The target is an Lsr2 dimerization domain-containing protein from Actinoallomurus, and the chain shown may be one domain of it. Lsr2 proteins are DNA-binding proteins that help organize the chromosome in actinobacteria. The binder is an antibody Fv, a heavy and a light variable domain, numbered sequentially along each chain. All structures here are modelled, and each effect reflects how a prediction model rates the interface, not a laboratory measurement.

Target sequence: MATKTIKIDDIDGRDGDDVAKRDFELGGLMYTIDLGDANFAKLQEILDQLAPFMQSAVKAKQAGRARKNTSDTPAGA
Starting design: VH: EVQLQQSGADLVKPGASVKLSCTASGFILIFSSMHWVKQRPEQGLEWIGRIFPRTDDTKYDPKFQGKATITTDTSSNTAYLQLSSLTSEDTAVYYCASDLFGFPGLLDYWGQGTSVTVSS VL: DIQMTQSPASLSASVGETVTITCRASGNVYKQLAWYQQKQGKSPQLLVYSTSKLADGVPSRFSGSGSGTQYSLKINSLQPEDFGSYYCQHYQSLPSTFGGGTKLEIK

Predicted starting complex, target first:
């Protein structure tokens, strides 16, 4: 008996040999979506563009905890 | 700047356990994931596992099930790797590493490594 | 689980030469393939991801290519700072696995 499983891109509905389960993470959670290469590249670009905003927002939350201990100067030596 | 600072080298006896630490700065661990990687002399890199601190969700390579336990203390922004029932096969450098933002398993930031030596 | 087979295990080359390192996956990794560089005594550093995308600060003499189960890292015009070890890695699924590594030595 032959069985054919077709993977469908969750965004555009295309089937193709490049469609696969793709994992991504955001906010400490992992998400799974079926995407072909083109839509996965779009997702990766969005994540790359989002990264500096998330890093800044996370630092501001951390800095709120530590602002009493940090006046200015570099922590290191 | 993201930095991962690991605990110092350990010399331990066979059969014992060791707990390694990795403290993150420049990001909050609870909004990220942390991975551990083993490197033996003259051998390659082996992915041990990872944790999502927000949910305590862990995943391990089957080769490290029962050997490795990954935990976190989010209040100190620190991840831990515990290795049990140590043998000479566990002699290695152990790295912690965090993902490139958004890309699970793609390791962008690495700690300096912790050397564990198991000797009789 | 996907296993990565990397070749060659070691490679000697001169400054200015072009070298290619290859990596074969036991199953399709859908271009979710990275390369790391590790210099002696240092931690690995991400070099290439998504098969061909250079990490920040990586010189353009590095290039990655491949699809399916076959991937390559090419280093054009080797520089002295390029000698060290190179590892491929898939991150298509967990467990993520590394190739066995390639030690690139100066001839």
């Amino acid at each position: 008996m032959a069985t054919k499983t077709i993977k469908i891109d969750d965004i555009d509905g295309r089937d193709g040999d490049d469609v696969a389960k793709r994992d991504f993470e955001l906010g400490g959670l992992m998400y799974t979506i079926d995407l072909g290469d083109a839509n996965f590249a779009k997702l990766q670009e969005i994540l790359d563009q989002l990264a500096p905003f998330m890093q800044s927002a996370v630092k501001a939350k951390q800095a709120g905890r530590a602002r009493k201990n940090t006046s200015d100067t570099p922590a290191g030596a | 700047e993201v930095q991962l600072q690991q605990s110092g080298a350990d010399l331990v006896k066979p059969g014992a356990s060791v707990k390694l630490s990795c403290t993150a700065s420049g990001f909050i661990l609870i909004f990220s994931s942390m991975h551990w990687v083993k490197q033996r002399p003259e051998q390659g890199l082996e992915w041990i596992g990872r944790i999502f601190p927000r949910t305590d969700d862990t995943k391990y390579d089957p080769k490290f099930q029962g050997k490795a336990t990954i935990t976190t203390d989010t209040s100190s922004n620190t991840a831990y790797l515990q290795l049990s029932s140590l043998t000479s096969e566990d002699t290695a450098v152990y790295y912690c590493a965090s993902d490139l933002f958004g890309f699970p398993g793609l390791l962008d930031y690495w700690g300096q490594g912790t050397s564990v030596t198991v000797s009789s | 689980d996907i296993q990565m087979t990397q070749s060659p295990a070691s490679l000697s080359a001169s400054v200015g030469e072009t070298v290619t390192i290859t990596c074969r996956a036991s199953g399709n990794v859908y271009k979710q393939l990275a390369w790391y560089q590790q210099k002696q005594g240092k931690s690995p550093q991400l070099l290439v991801y998504s098969t061909s995308k250079l990490a920040d600060g990586v010189p353009s003499r590095f290039s990655g290519s491949g699809s399916g189960t076959q991937y390559s890292l090419k280093i054009n015009s080797l520089q002295p700072e390029d000698f060290g070890s190179y590892y491929c890695q898939h991150y298509q699924s967990l467990p993520s696995t590394f190739g066995g590594g390639t030690k690139l030595e100066i001839k």

The site combines two strands between Ala20 and Met30, joined by a loop at Gly27 and Gly28, with helical residues between Asp37 and Gln62. Residues labeled heavy or light belong to the binder; all others belong to the target. At the start, heavy Phe101 packs among Leu26, Leu47, Leu50, Ala51 and Met54, while light Tyr30 packs on Asp18 and Ala20 at the other side of the interface. Each trial is compared with the working design, the best so far.

Trial 1 combines heavy Ser33 to Arg with light Tyr30 to Glu. The pair ranks far worse, and the working design stands. Heavy Ser33 had a hydrogen bond to Glu25, and light Tyr30 packed on Asp18 and Ala20 while its backbone bonded to Arg22. The model places neither replacement reliably. The acidic light Glu30 probably suits poorly a position beside Asp18.

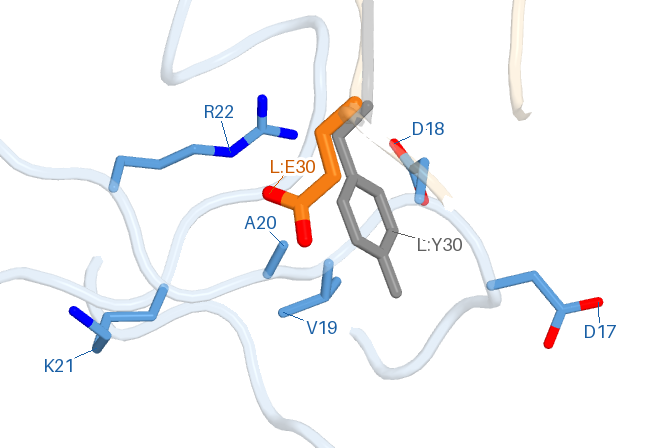
Light Tyr30 to Glu, laid onto the earlier design's pose, with target residues Asp17 to Arg22. These views use one predicted model apiece and draw its polar contacts as dashes; the text follows the consensus of the predictions, so the two can differ.

Trial 2 makes three heavy-chain mutations: Phe27 to Gly, Phe31 to Tyr and Leu100 to Pro. Together they are predicted to be tolerated, with no real change in rank, and are not carried forward. Heavy Phe27 and heavy Leu100 had little contact to lose. Heavy Tyr31 still packs on Gly27 but gives up Val58 and a backbone hydrogen bond with Gly28. New contacts from heavy Phe103 to Phe24 and Leu43 may offset this.

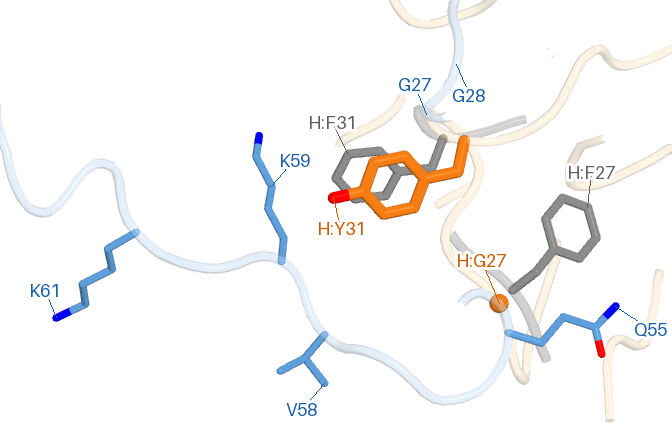
Heavy Phe31 to Tyr and heavy Phe27 to Gly, near target residues Gly27, Gly28, Gln55 and Val58.

Trial 3 pairs light Tyr30 to Lys with light Tyr49 to Arg. The calculation disfavors the pair, so the working design is unchanged. Light Arg49 gains a salt bridge with Asp48, but light Lys30 keeps only the packing on Ala20, losing Asp18 and the backbone bond to Arg22. The loss of the aromatic ring at light position 30 may outweigh the new charge pair.

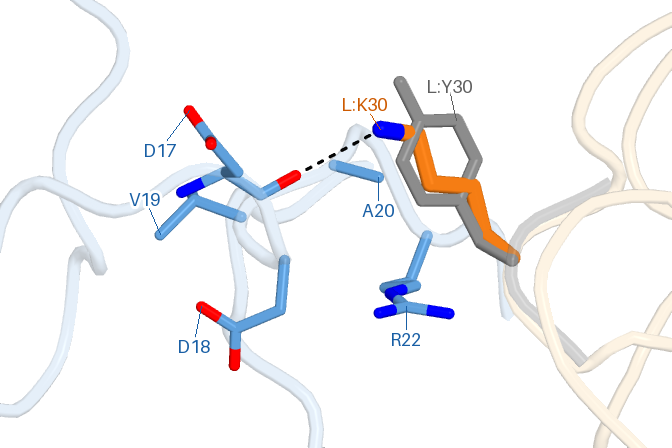
Light Tyr30 to Lys, with target residues Asp17, Asp18, Val19, Ala20 and Arg22.

Trial 4 joins heavy Asp99 to Tyr with light Tyr30 to Ile, and it ranks far worse. Nothing is kept. Heavy Asp99 had packed on Glu25 despite the like charge; heavy Tyr99 makes only slight contact there. Light Ile30 shifts to Phe40 and leaves Asp18, Ala20 and Arg22. Hydrogen bonds from light Ser50 and light Gln92 also vanish. Greasy bulk without an aromatic ring seems a poor substitute at light position 30, though the two effects cannot be separated.

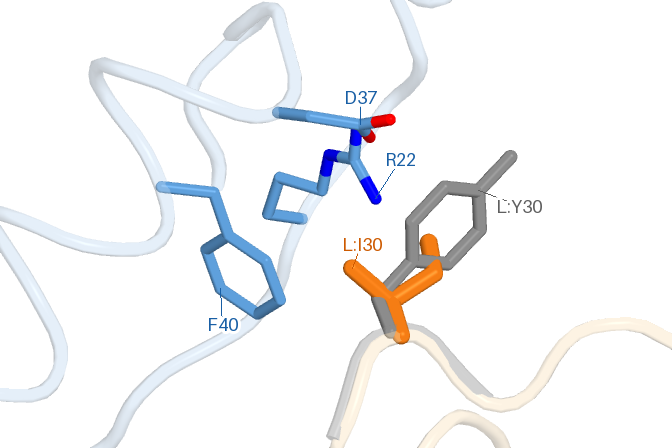
Light Tyr30 to Ile, the old binder laid onto the new pose, with target residues Arg22, Asp37 and Phe40.

Trial 5 tests heavy Phe31 to Tyr, heavy Phe103 to Leu and light Tyr30 to Asn. The combination is predicted to be damaging and is dropped. Heavy Tyr31 retains Gly27 and the backbone bond with Gly28 but loses Val58, and heavy Leu103 adds Phe40 to its packing on Gln44. Light Asn30 keeps Ala20 and the backbone bond to Arg22, yet not Asp18. Its smaller, non-aromatic side chain probably covers less surface.

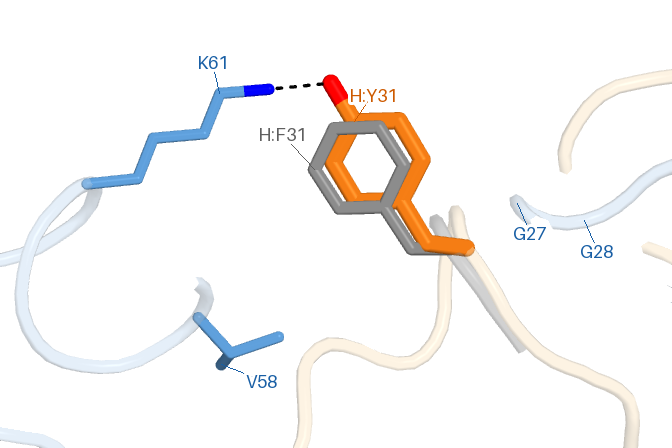
Heavy Phe31 to Tyr, with target residues Gly27, Gly28, Val58 and Lys61.

Trial 6 changes heavy Ile28 to Leu and heavy Phe103 to Tyr. This pair ranks better and becomes the working design. Heavy Leu28 holds Val58 and Gln62 but drops Lys61. Heavy Tyr103 still packs on Gln44 and adds both packing and a hydrogen bond to Asp48. A ring with a polar hydroxyl likely suits these polar neighbors, even though heavy Ser33, light Ser50 and light Lys53 each lose a polar contact.

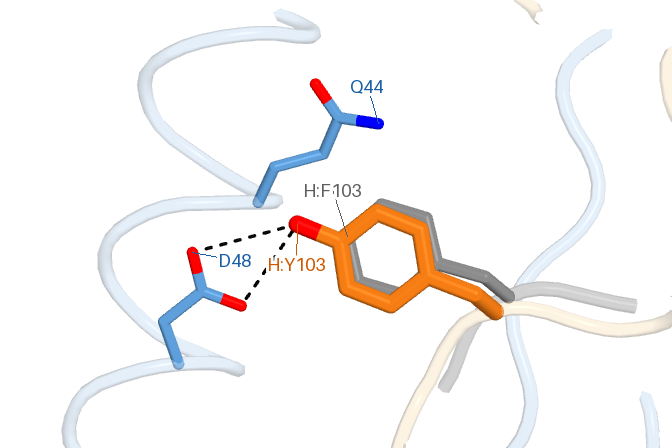
Heavy Phe103 to Tyr, with target residues Gln44 and Asp48.

Trial 7 applies heavy Ser32 to Gly and heavy Asp99 to Asn. The calculation strongly disfavors them, and the working design remains. Heavy Gly32 touches Glu25 and Gly28 as lightly as serine did, while heavy Asn99 loses its packing on Glu25. Nearby, heavy Leu28, heavy Phe31 and heavy Tyr103 each lose a packing contact. Glycine's extra flexibility may loosen the loop, but the contacts do not settle which mutation is responsible.

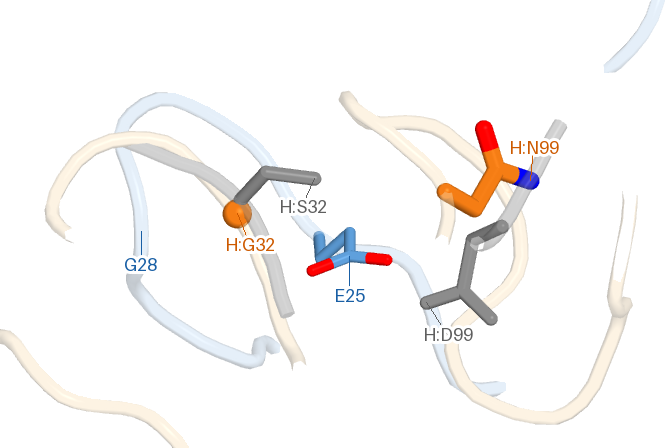
Heavy Asp99 to Asn and heavy Ser32 to Gly, with target residues Glu25 and Gly28.

Trial 8 takes heavy Leu28 to Glu and heavy Ile30 to Gln. The rank is about the same, so neither mutation is adopted. Heavy Glu28 exchanges packing on Val58 and Gln62 for a hydrogen bond to Gln62 and a salt bridge with Arg65. Heavy position 30 makes only slight contact before and after. The new polar contacts plausibly balance the lost greasy one.

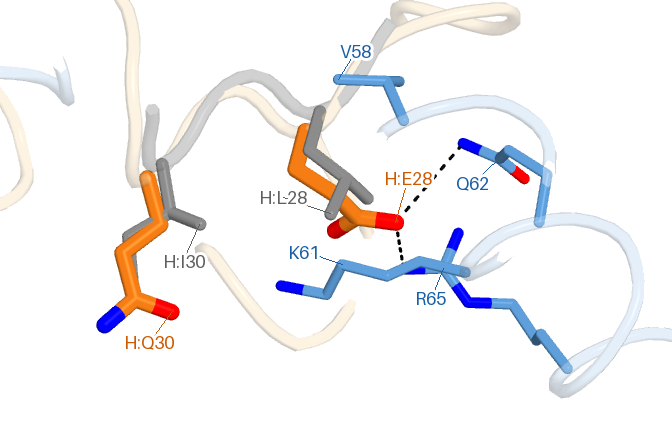
Heavy Leu28 to Glu and heavy Ile30 to Gln, with target residues Val58, Lys61, Gln62 and Arg65.

Trial 9 brings together heavy Asp99 to Asn, heavy Gly105 to Tyr and light Gln32 to Glu. The set is predicted to be advantageous, and all three mutations enter the working design. Heavy Asn99 now hydrogen-bonds to Glu25 and still packs on it, unlike in trial 7. Heavy Tyr105 lies lightly against Asp23 and Met30. Light Glu32 keeps Phe40 and forms a salt bridge with Arg22, an opposite-charge match that probably helps. Light Tyr49 also gains a hydrogen bond to Asp48. No single mutation can claim the gain.

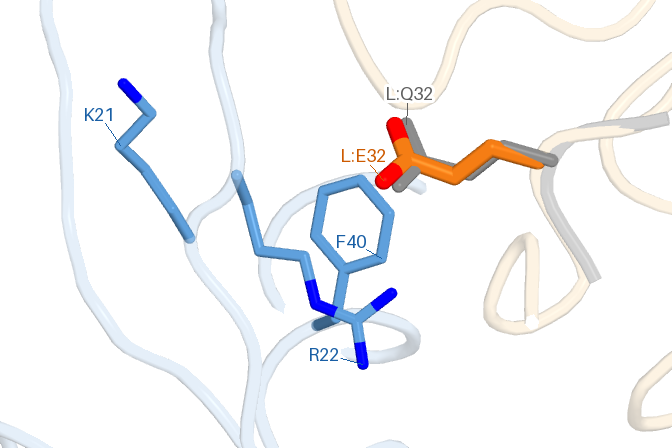
Light Gln32 to Glu, with target residues Lys21, Arg22 and Phe40.

Trial 10 alters heavy Phe31 to Gln, heavy Phe101 to Met and light Tyr49 to Pro. It ranks worse than the working design, which is retained. Heavy Gln31 keeps the backbone bond with Gly28 but loses its packing, and light Pro49 loses Asp48 altogether. Heavy Met101 only grazes Leu47 and Asp48, where phenylalanine had packed against five residues. The missing aromatic ring may leave that greasy pocket poorly filled.

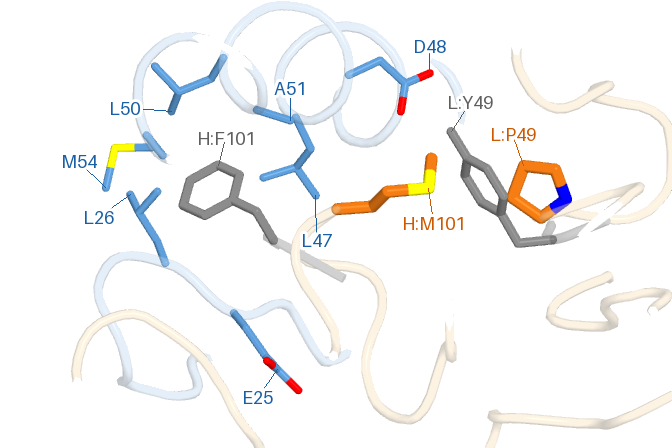
Heavy Phe101 to Met and light Tyr49 to Pro, with target residues including Leu26, Leu47, Asp48, Leu50, Ala51 and Met54.

Trial 11 carries heavy Gly26 to Phe and heavy Phe101 to Leu. Predicted to be severely damaging, the pair is left behind. Heavy Phe26 makes the same slight contacts as glycine, with Val58, Lys59 and Gln62. Heavy Leu101 merely brushes Leu47 and Ala51, and heavy Asn99 no longer packs on Glu25. Leucine, smaller and without a ring, probably fills the pocket less well.

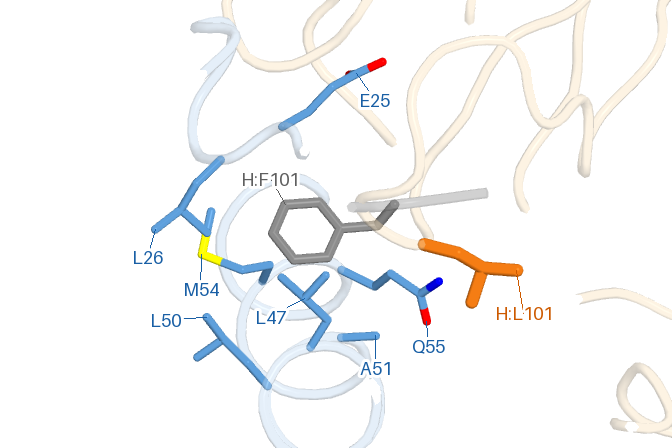
Heavy Phe101 to Leu, with target residues Glu25, Leu26, Leu47, Leu50, Ala51, Met54 and Gln55.

Trial 12 includes heavy Gly26 to Ala, heavy Tyr105 to Phe and light Tyr30 to Ile. The calculation disfavors this set, and the working design persists. Contacts at heavy position 26 do not change, and heavy Phe105 even gains packing on Met30. Light Ile30, however, packs only on Arg22, losing Asp18, Ala20 and the backbone bond. The loss of tyrosine's ring is again a likely contributor.

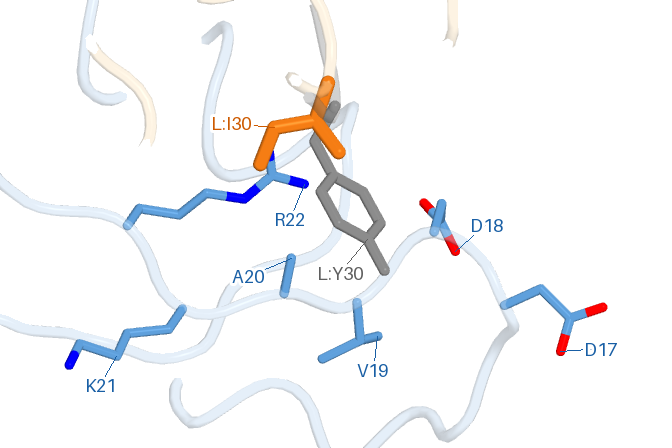
Light Tyr30 to Ile, with target residues Asp17 to Arg22.

Trial 13 comprises heavy Leu28 to Ile, heavy Tyr103 to Phe and light Glu32 to Gln. These restore three starting residues, and the result ranks worse; none is kept. Heavy Phe103 packs on Phe40, Leu43, Gln44 and Leu47 but gives up Asp48. Light Gln32 replaces the salt bridge to Arg22 with a hydrogen bond. Losing a hydroxyl near Asp48 and a negative charge near Arg22 may both matter.

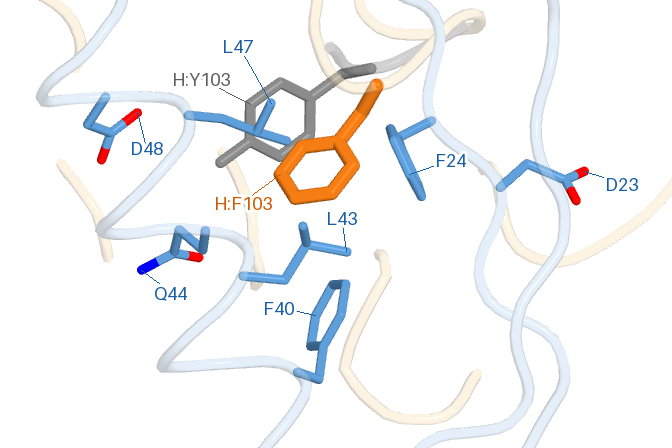
Heavy Tyr103 to Phe, with target residues including Phe40, Leu43, Gln44, Leu47 and Asp48.

Trial 14 introduces heavy Thr55 to Val and heavy Phe101 to Leu. The outcome ranks far worse, leaving the working design as it was. Heavy Val55 gains packing on Leu29, but heavy Leu101 again makes only slight contact with Leu47 and Ala51. The salt bridge from light Glu32 to Arg22 is lost as well. An underfilled pocket is the likeliest reading.

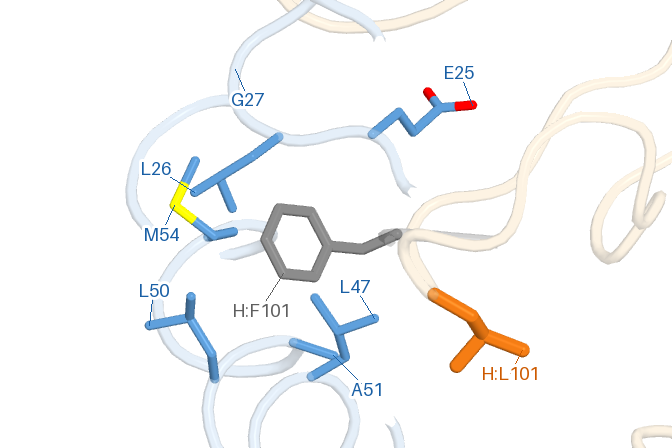
Heavy Phe101 to Leu, with target residues Glu25, Leu26, Gly27, Leu47, Leu50, Ala51 and Met54.

Trial 15 sets heavy Phe52 to His, heavy Phe101 to Leu and heavy Gly102 to Ser. It is strongly disfavored by the calculation and is not adopted. Heavy His52 gains a hydrogen bond to Glu25 but drops Gly28, while heavy Ser102 adds a side-chain hydrogen bond to the backbone of Glu25 and packing on Leu47. Heavy Leu101 touches only Glu25, Ala51 and Gln55, lightly. The added polar contacts apparently do not repay the lost greasy packing.

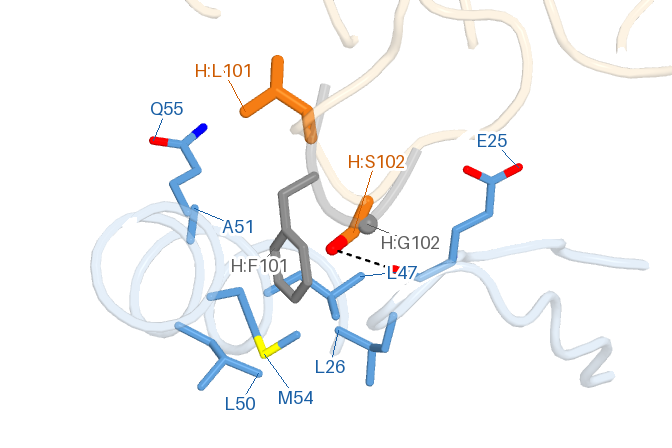
Heavy Phe101 to Leu and heavy Gly102 to Ser, with target residues including Glu25, Leu26, Leu47, Leu50, Ala51 and Met54.

The best design overall is the one from trial 9, which ranks far better than the start. It carries heavy Leu28, heavy Asn99, heavy Tyr103, heavy Tyr105 and light Glu32.

Final design: VH: EVQLQQSGADLVKPGASVKLSCTASGFLLIFSSMHWVKQRPEQGLEWIGRIFPRTDDTKYDPKFQGKATITTDTSSNTAYLQLSSLTSEDTAVYYCASNLFGYPYLLDYWGQGTSVTVSS VL: DIQMTQSPASLSASVGETVTITCRASGNVYKELAWYQQKQGKSPQLLVYSTSKLADGVPSRFSGSGSGTQYSLKINSLQPEDFGSYYCQHYQSLPSTFGGGTKLEIK

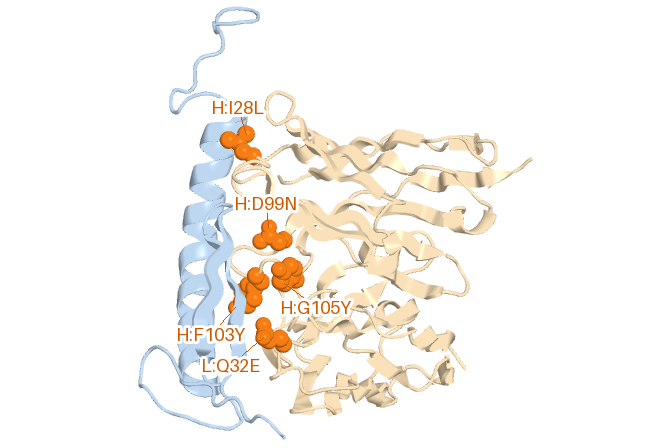
The whole final complex, target pale blue and binder pale orange, with side chains that differ from the start as orange spheres.

For this target, the predictions favor a large aromatic side chain at heavy position 101, set among Leu26, Leu47, Leu50, Ala51 and Met54. Every trial that puts leucine or methionine there ranks worse or far worse, though always alongside other mutations. They likewise favor tyrosine at light position 30, where Glu, Lys, Asn and Ile all appear in losing combinations. At heavy position 103, a tyrosine that reaches Asp48 looks better than phenylalanine or leucine, and at light position 32 an acid facing Arg22 looks better than glutamine; both preferences come from grouped mutations. Near Glu25, asparagine at heavy position 99 appears in both a winning and a badly losing set, so its value seems to depend on its neighbors. Heavy position 28 is more forgiving, as greasy and acidic side chains rank alike there in trial 8. What the predictions advise against is shrinking the aromatic residue at heavy 101, replacing the tyrosine at light 30, or counting on one new polar contact to make up for lost packing.